Researcher: The surface to cover is a patch of loops and helices on a DUF968 domain-containing protein from a Caulobacteraceae bacterium. The binder is a nanobody, numbered sequentially along its chain.

Target: MVAHPKLNPIRDRKYLDWLRTQPCLIEGIKGENVEPCHISTMGKGIKSSDDECIPLFHHHHAKAHSLGEVRYLFDHLPLPVLRRMLKLYAKQLYQEYKRETN

Starting binder: QVQLQESGGGLVQAGDSLRLSCAASGRTDSIISMGWFRQAPGKEREFVAGIGWLSGIAHYADFVKGRFTISRDNVKNTVYLQMNSLKPEDTAVYYCAANVRLTRDILSDNYDYWGQGTQVTVSS

Folding the sequences together gives this model.
């Protein structure tokens, strides 16, 4: 099962403003230049849903756009962050299994 | 649950060097960052240095001015604070701390887990 397809993208300015107050996912510190970075699979200039944003310092965000967000993040995110992402995906697969075998 | 144990404190003279160690145990695979804080008698606890656990990106308080270096050993699950050119004003209890939550700022004093502290005394 695809958990909550993005047929109706979320636009939530308050959430994006909250992300600016959070630590950069790479550096682990807060700062004025932390901004929301949409993880895009749609090509340049098209933003994904706001609930698919991570907080990055501007220089990381700019480089991620230039080099490809997934490659850049894989190269720079701490392993515990990557592990948590894998666990979320694993839980989604388990729920799909339970739904299909019930 | 992460347990932290500091070591390496002691009495030294101004200008000396000292290396603090903090060994982490328990759920160490959940650690996002670690830091060192210090508290002198009658003062608030203050940030000294912090490090992202995998990235190795270090952050320092302004008063460090290149005298201290934070580093890590992922094999030993240990973080170090190398303190050079020590001054009497560096006298304090030094605390190791660890964050396991992404909403925690390395520079803030609200870390998730704390050690018991190790005394550093710098005589003139």
């Amino acid at each position: 099962m695809v958990a909550h397809p993005k047929l109706n993208p979320i636009r939530d300015r308050k959430y994006l403003d909250w992300l600016r107050t959070q630590p950069c996912l790479i550096e682990g510190i807060k700062g004025e230049n932390v901004e929301p970075c949409h993880i895009s699979t749609m090509g340049k200039g098209i933003k994904s849903s706001d609930d698919e944003c991570i907080p990055l310092f501007h220089h990381h965000h700019a480089k991620a756009h230039s080099l490809g967000e997934v490659r850049y993040l894989f190269d720079h995110l701490p392993l515990p962050v990557l592990r948590r992402m894998l666990k979320l995906y694993a839980k989604q697969l388990y729920q799909e299994y339970k739904r299909e075998t019930n | 649950q992460v347990q932290l144990q500091e070591s390496g404190g002691g009495l030294v003279q101004a200008g000396d060097s000292l290396r603090l160690s903090c060994a982490a145990s328990g759920r160490t695979d959940s650690i996002i960052s670690m830091g060192w804080f210090r508290q002198a008698p009658g003062k608030e606890r203050e940030f000294v240095a912090g490090i992202g656990w995998l990235s190795g990106i270090a952050h320092y308080a302004d008063f460090v001015k290149g005298r201290f270096t934070i580093s890590r050993d992922n094999v030993k699950n240990t973080v170090y604070l190398q303190m050079n050119s020590l001054k009497p004003e560096d006298t304090a209890v030094y605390y190791c701390a660890a964050n396991v939550r992404l909403t925690r700022d390395i520079l803030s004093d609200n870390y998730d887990y704390w050690g018991q502290g190790t005394q550093v005394t710098v005589s003139s």

Modeller: All structures and binding effects here are computed, not measured. The starting binder has no reliable pose. Each variant makes swaps in the parent, the best binder so far.

Researcher: Is the binder worse after G52N/L54M?

Modeller: No, it is predicted to bind better and becomes the parent. In CDR2, N52 hydrogen-bonds to the backbone of target L25 and I26, which glycine has no side chain to do. M54 rests against nonpolar target L77, P78 and L79. Either swap could be responsible.

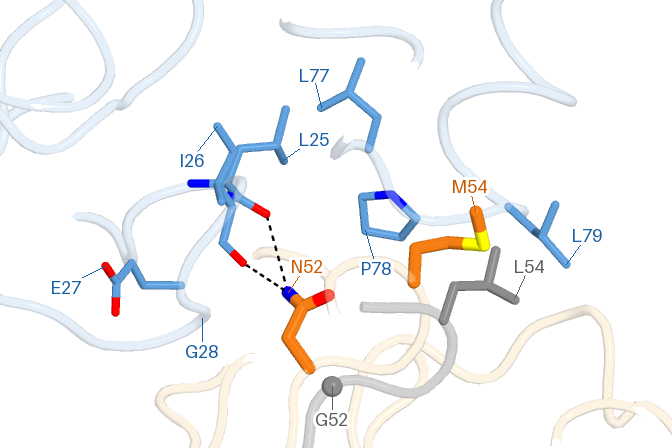
G52N/L54M near target L25, I26 and L77 to L79, with old side chains gray, new ones orange and target residues blue. The close-ups each come from a single predicted structure, whose polar contacts are dashed; the text follows the consensus of the predictions, so the two can differ.

Researcher: Does N52K/D105I/L107F do anything to binding?

Modeller: Yes, it greatly weakens predicted binding. In the parent, N52 bonds to the target backbone, D105 to the backbone of target K30, and L107 touches target I29. Lost hydrogen bonds may matter, but no reliable pose remains to show it.

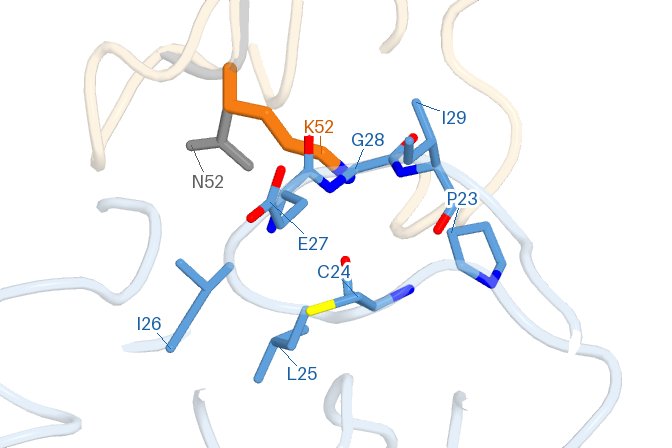
N52K overlaid on the parent's pose, beside target P23 to I29.

Researcher: How does affinity change with D29S/I32V/N110D?

Modeller: Predicted affinity rises sharply, making this the parent. Binder D29 and I32 contact target R83 and P80, respectively, whereas their replacements have no steady contact, nor does position 110 in either form. The pose shifts: binder M54 leaves target L77 for F74 and Y89, and binder L102 also gains Y89. That aromatic packing may help, though the contacts don't explain the shift.

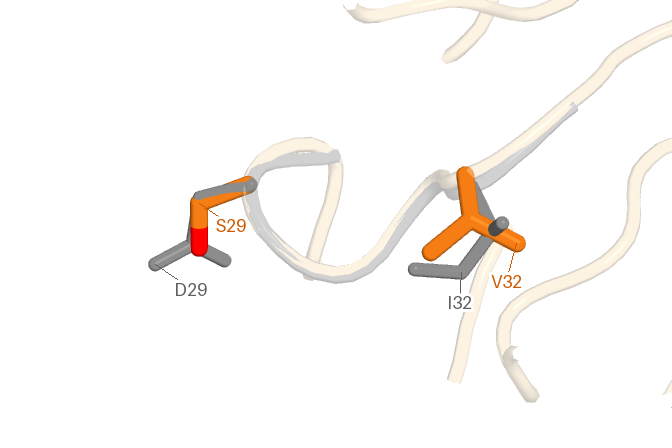
D29S/I32V, with the old binder overlaid on the new pose and no target residue close enough to draw.

Researcher: Does L102Q/I106T weaken or strengthen binding?

Modeller: It weakens predicted binding severely, leaving no dependable pose. The parent's L102 lies against target Y89, Q92 and L93, and its I106 against target G28. Both replacements are more polar and probably cost more to bury.

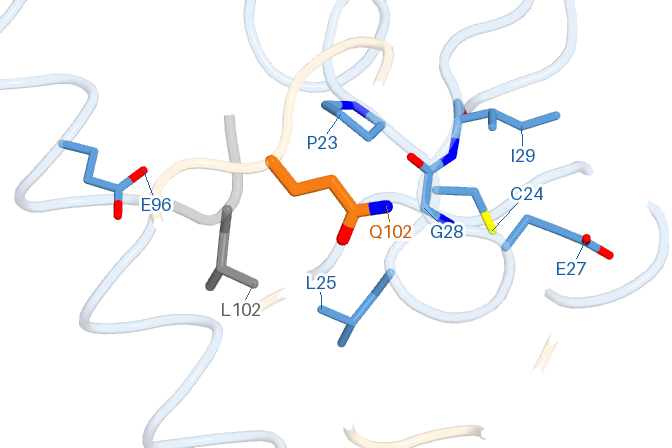
L102Q on the parent's pose, near target P23, L25 and E96.

Researcher: Does M54W/T103K strengthen the binder's hold?

Modeller: No, the modelled hold is far weaker and the pose uncertain. The parent's M54 fits against target L25, F74 and Y89, and its T103 against target W18, Q22 and E96. The larger replacements may not fit, even though lysine could complement the glutamate.

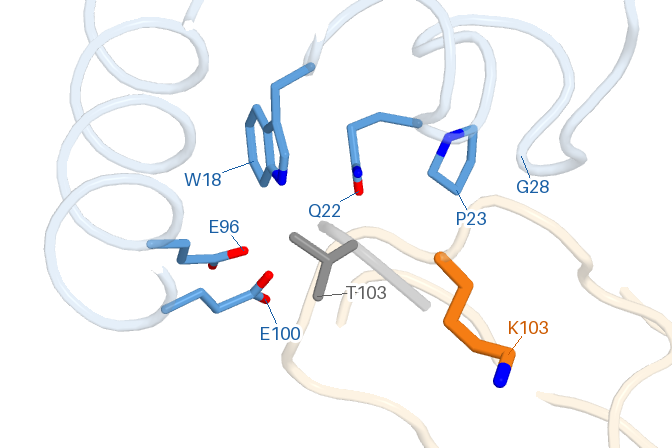
T103K on the parent's pose, near target W18, Q22 and E96.

Researcher: Is M54K/R101E worse than the parent?

Modeller: Yes, it is predicted to be far worse, with no settled pose. Lysine brings charge to M54's hydrophobic site, while glutamate replaces an arginine lying against target E96 and could repel it.

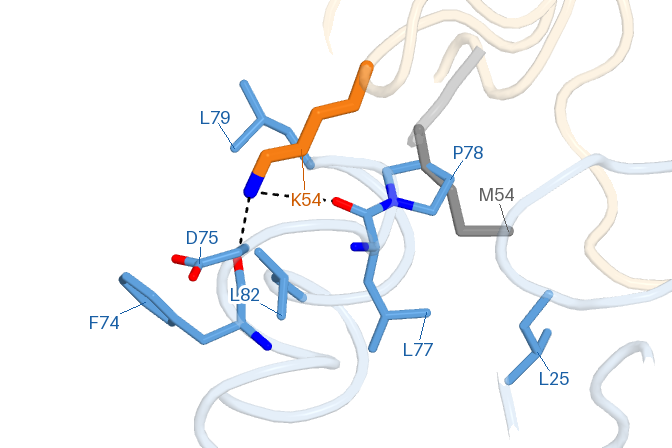
M54K near target L25, F74 and L77.

Researcher: Does M54L/L102V affect binding at all?

Modeller: Yes, predicted binding drops steeply, and the pose becomes unreliable. Both positions touch target Y89 in the parent and both stay hydrophobic, so shape or reach seems to matter. This variant alone cannot say at which.

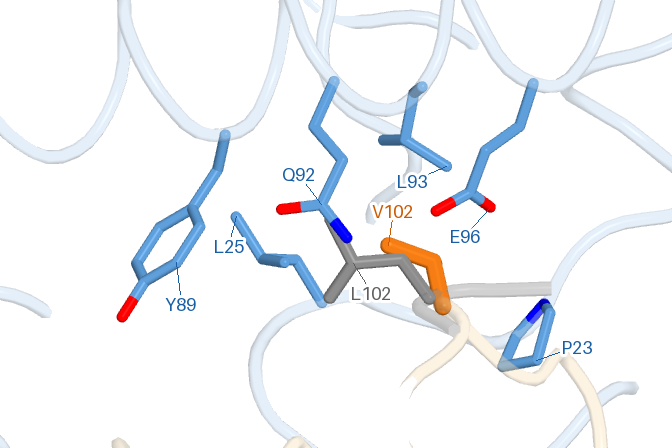
L102V on the parent's pose, near target Y89, Q92 and L93.

Researcher: What happens to affinity with L102R/D105M?

Modeller: Predicted affinity falls a long way, with no trustworthy pose. Arginine puts charge where leucine meets target Y89 and L93, and methionine cannot reproduce aspartate's hydrogen bond to the backbone of target K30. Either could hurt.

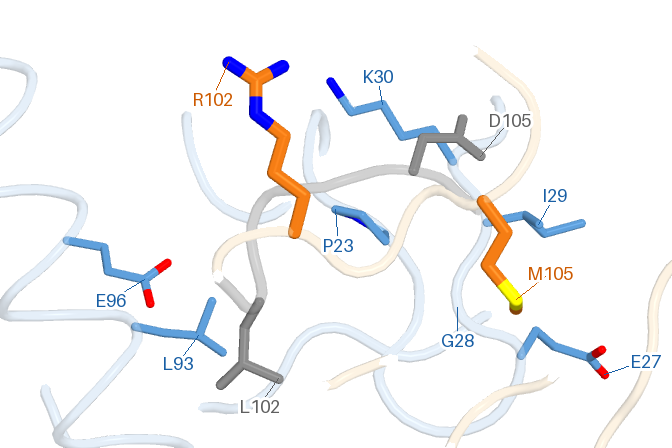
L102R/D105M on the parent's pose, near target I29, K30 and L93.

Researcher: Does V32T/M54L weaken or strengthen binding?

Modeller: Neither; predicted binding is about steady, so the parent stays. Binder T32 grazes target Q92, L54 keeps methionine's partners, and N52 regains a bond to the backbone of target I26 lost in the pose shift. With leucine tolerated here, L102V is the likelier cause of the M54L/L102V loss.

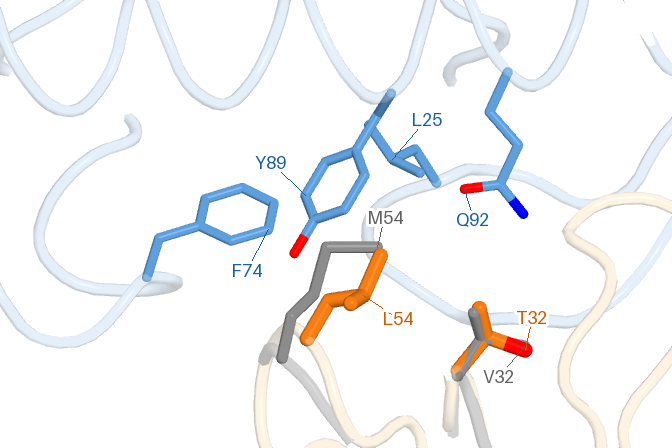
V32T/M54L with target L25, F74, Y89 and Q92.

Researcher: Does S55T/I106M tighten the hold?

Modeller: Yes, predicted binding strengthens, and this becomes the parent. T55 keeps serine's hydrogen bond to the backbone of target I26 and, with an extra methyl group, also reaches target L73 and F74. M106 retains isoleucine's packing and backbone pairing with target G28. Binder N52 regains its bond to target I26, while binder D105 loses its contact with target I29 and its bond to K30. Threonine's added packing is a plausible cause, but it isn't isolated.

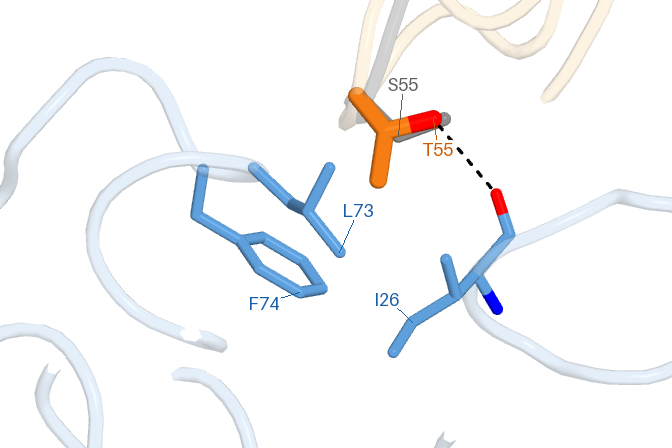
S55T with target I26, L73 and F74.

Researcher: Is the binder worse after M54Y/I57N/D105I?

Modeller: Yes, far worse in the prediction, with no clear pose. Tyrosine may crowd M54's site, asparagine replaces a nonpolar partner of target I26, and isoleucine removes a negative charge beside target K30.

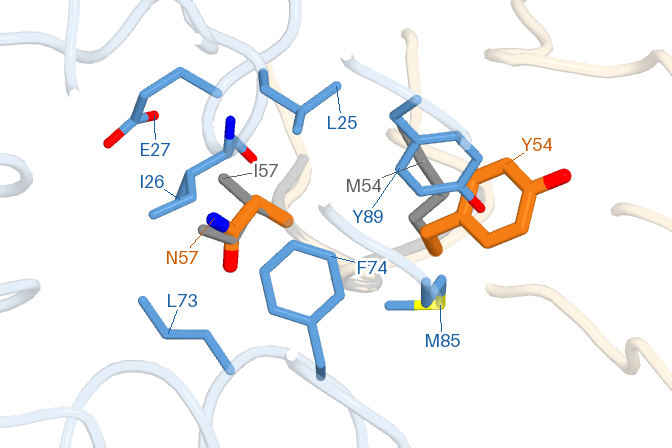
M54Y/I57N on the parent's pose, near target I26, F74 and Y89.

Researcher: Does N52G/T55S/M106I change anything?

Modeller: Yes, it greatly weakens predicted binding. G52 loses the bonds to the target backbone, and S55 only brushes target I26 and H76, although I106 still pairs with target G28. Binder M54 loses target Y89, binder H59 its bond to target E27, and binder R72 its salt bridge to target D75, despite gains in CDR3. Undoing S55T/I106M gives back only a moderate gain, so the larger drop suggests that N52 matters.

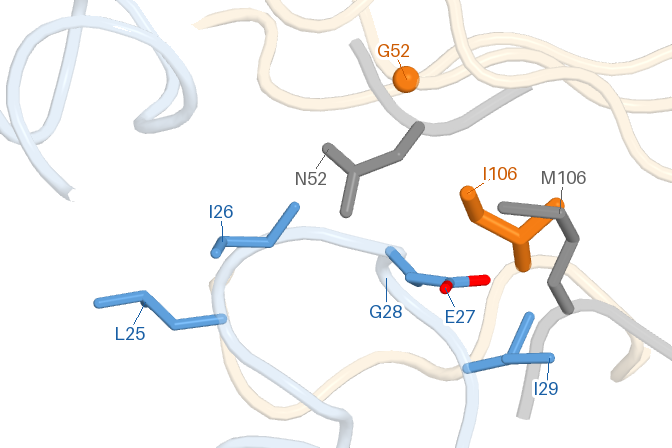
N52G/M106I beside target L25 to I29.

Researcher: Describe the change in affinity with I57M/R104W.

Modeller: Predicted affinity falls sharply, leaving the pose unresolved. The parent's I57 sits against target I26, while its R104 only skims target P23 and G28. Methionine may fit poorly or tryptophan may crowd the target loop; the contacts don't decide it.

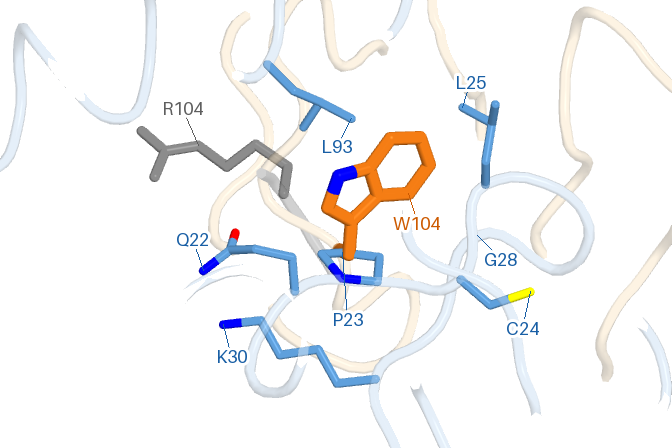
R104W on the parent's pose, near target P23, G28 and K30.

Researcher: Does M54I/I57T weaken or strengthen binding?

Modeller: It weakens predicted binding greatly. I54 has no steady contact where methionine reaches target L25, F74 and Y89, and T57 only grazes target I26 and E27. Binder R72's salt bridge also goes. Isoleucine's branching next to the backbone may suit position 54 less than leucine's shape does.

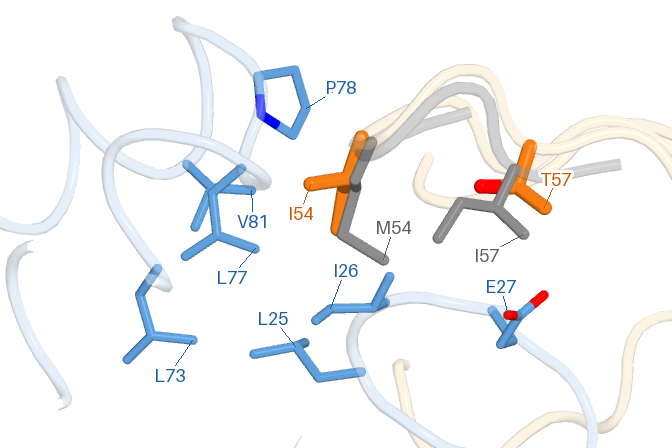
M54I/I57T near target L25, I26 and E27.

Researcher: Does I57V/R101Y strengthen the hold?

Modeller: No, computed binding is much weaker, without a reliable pose. Valine shortens the side chain against target I26, and tyrosine removes the positive charge beside target E96. Their effects cannot be separated.

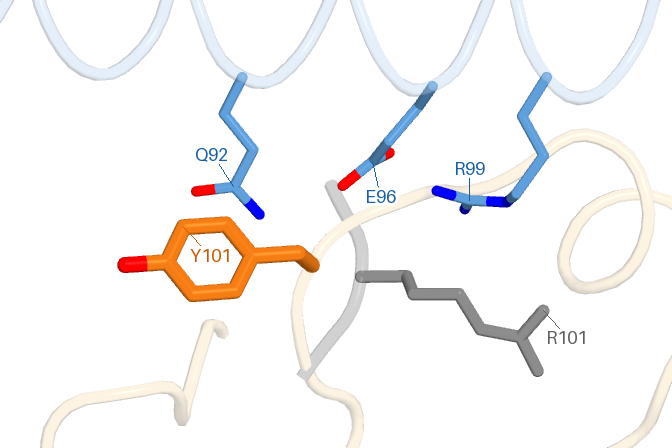
R101Y on the parent's pose, near target Q92, E96 and R99.

Researcher: Is L102N/D105S worse than the parent?

Modeller: Yes, it is expected to bind far worse, and its placement is uncertain. Asparagine is a short, polar substitute for the leucine against target Y89 and L93, and serine gives up the charge beside target K30.

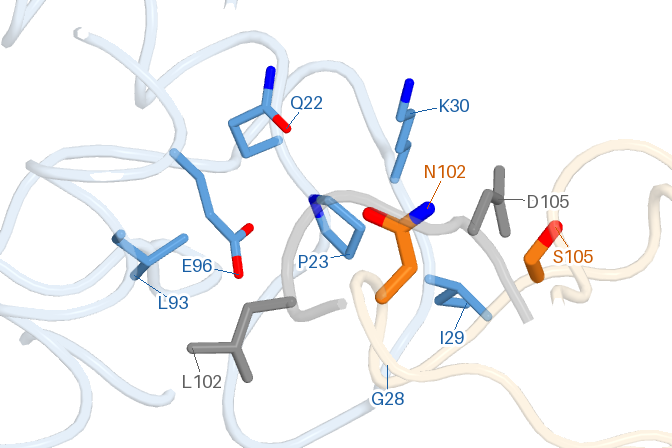
L102N/D105S on the parent's pose, near target K30, L93 and E96.

Researcher: Does N52Y/R101T do anything to binding?

Modeller: Yes, predicted binding weakens severely, with no convincing pose. Tyrosine probably cannot match asparagine's bonds to the backbone of target L25 and I26, and threonine lacks arginine's reach toward target E96.

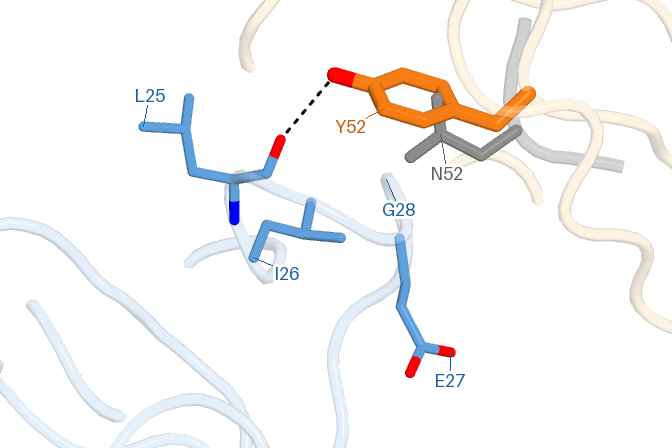
N52Y beside target L25 to G28.

Researcher: How does affinity respond to N52M/T103H?

Modeller: Predicted affinity falls steeply, and no pose is dependable. Methionine lacks N52's hydrogen-bonding amide, while histidine may be too bulky for threonine's place among target W18, Q22 and E96.

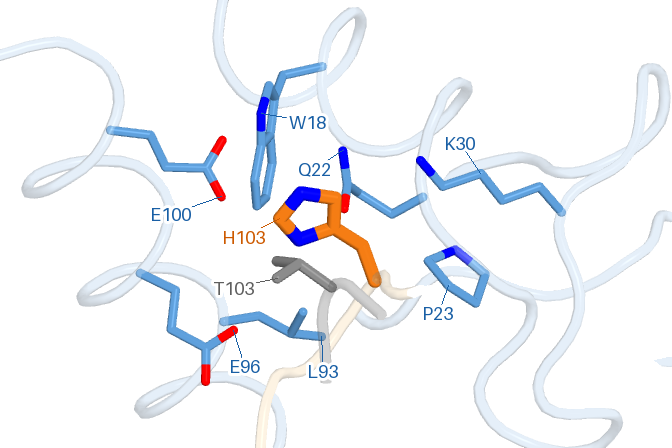
T103H on the parent's pose, near target W18, Q22 and E96.

Researcher: Which design is best overall?

Modeller: The one carrying D29S/I32V/G52N/L54M/S55T/I106M/N110D. It is predicted to bind far better than the start, with a confidently modelled interface.

Final binder: QVQLQESGGGLVQAGDSLRLSCAASGRTSSIVSMGWFRQAPGKEREFVAGINWMTGIAHYADFVKGRFTISRDNVKNTVYLQMNSLKPEDTAVYYCAANVRLTRDMLSDDYDYWGQGTQVTVSS

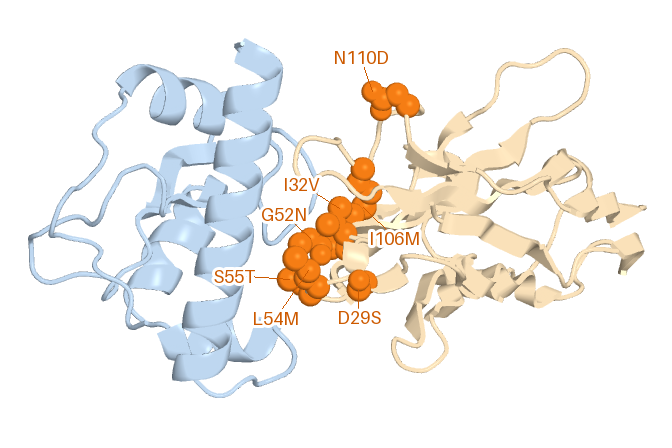
The final complex, with the target pale blue, the binder pale orange and side chains that differ from the start as orange spheres.

Researcher: What does this target want from a binder?

Modeller: The predictions favor hydrogen bonds to the backbone of its L25 to G28 loop, surrounded by closely fitting nonpolar side chains. In CDR2, that means compact, polar N52 and T55 for the bonds, methionine or perhaps leucine at 54 against target L25, F74 and Y89, and I57 against target I26. Binder H59 bonds to target E27 and framework R72 pairs with target D75, though neither is varied.

In CDR3, they favor L102 against target Y89, Q92 and L93, small T103 by target W18, and R101 and D105 beside the opposite charges of target E96 and K30. Binder M106 pairs with target G28 through its backbone, and binder L107 covers target I29.

They disfavor charged or aromatic side chains at binder position 54, shorter or polar ones at 57 and 102, and added bulk at 52 and 103. Since every variant combines swaps, each of these preferences is an inference.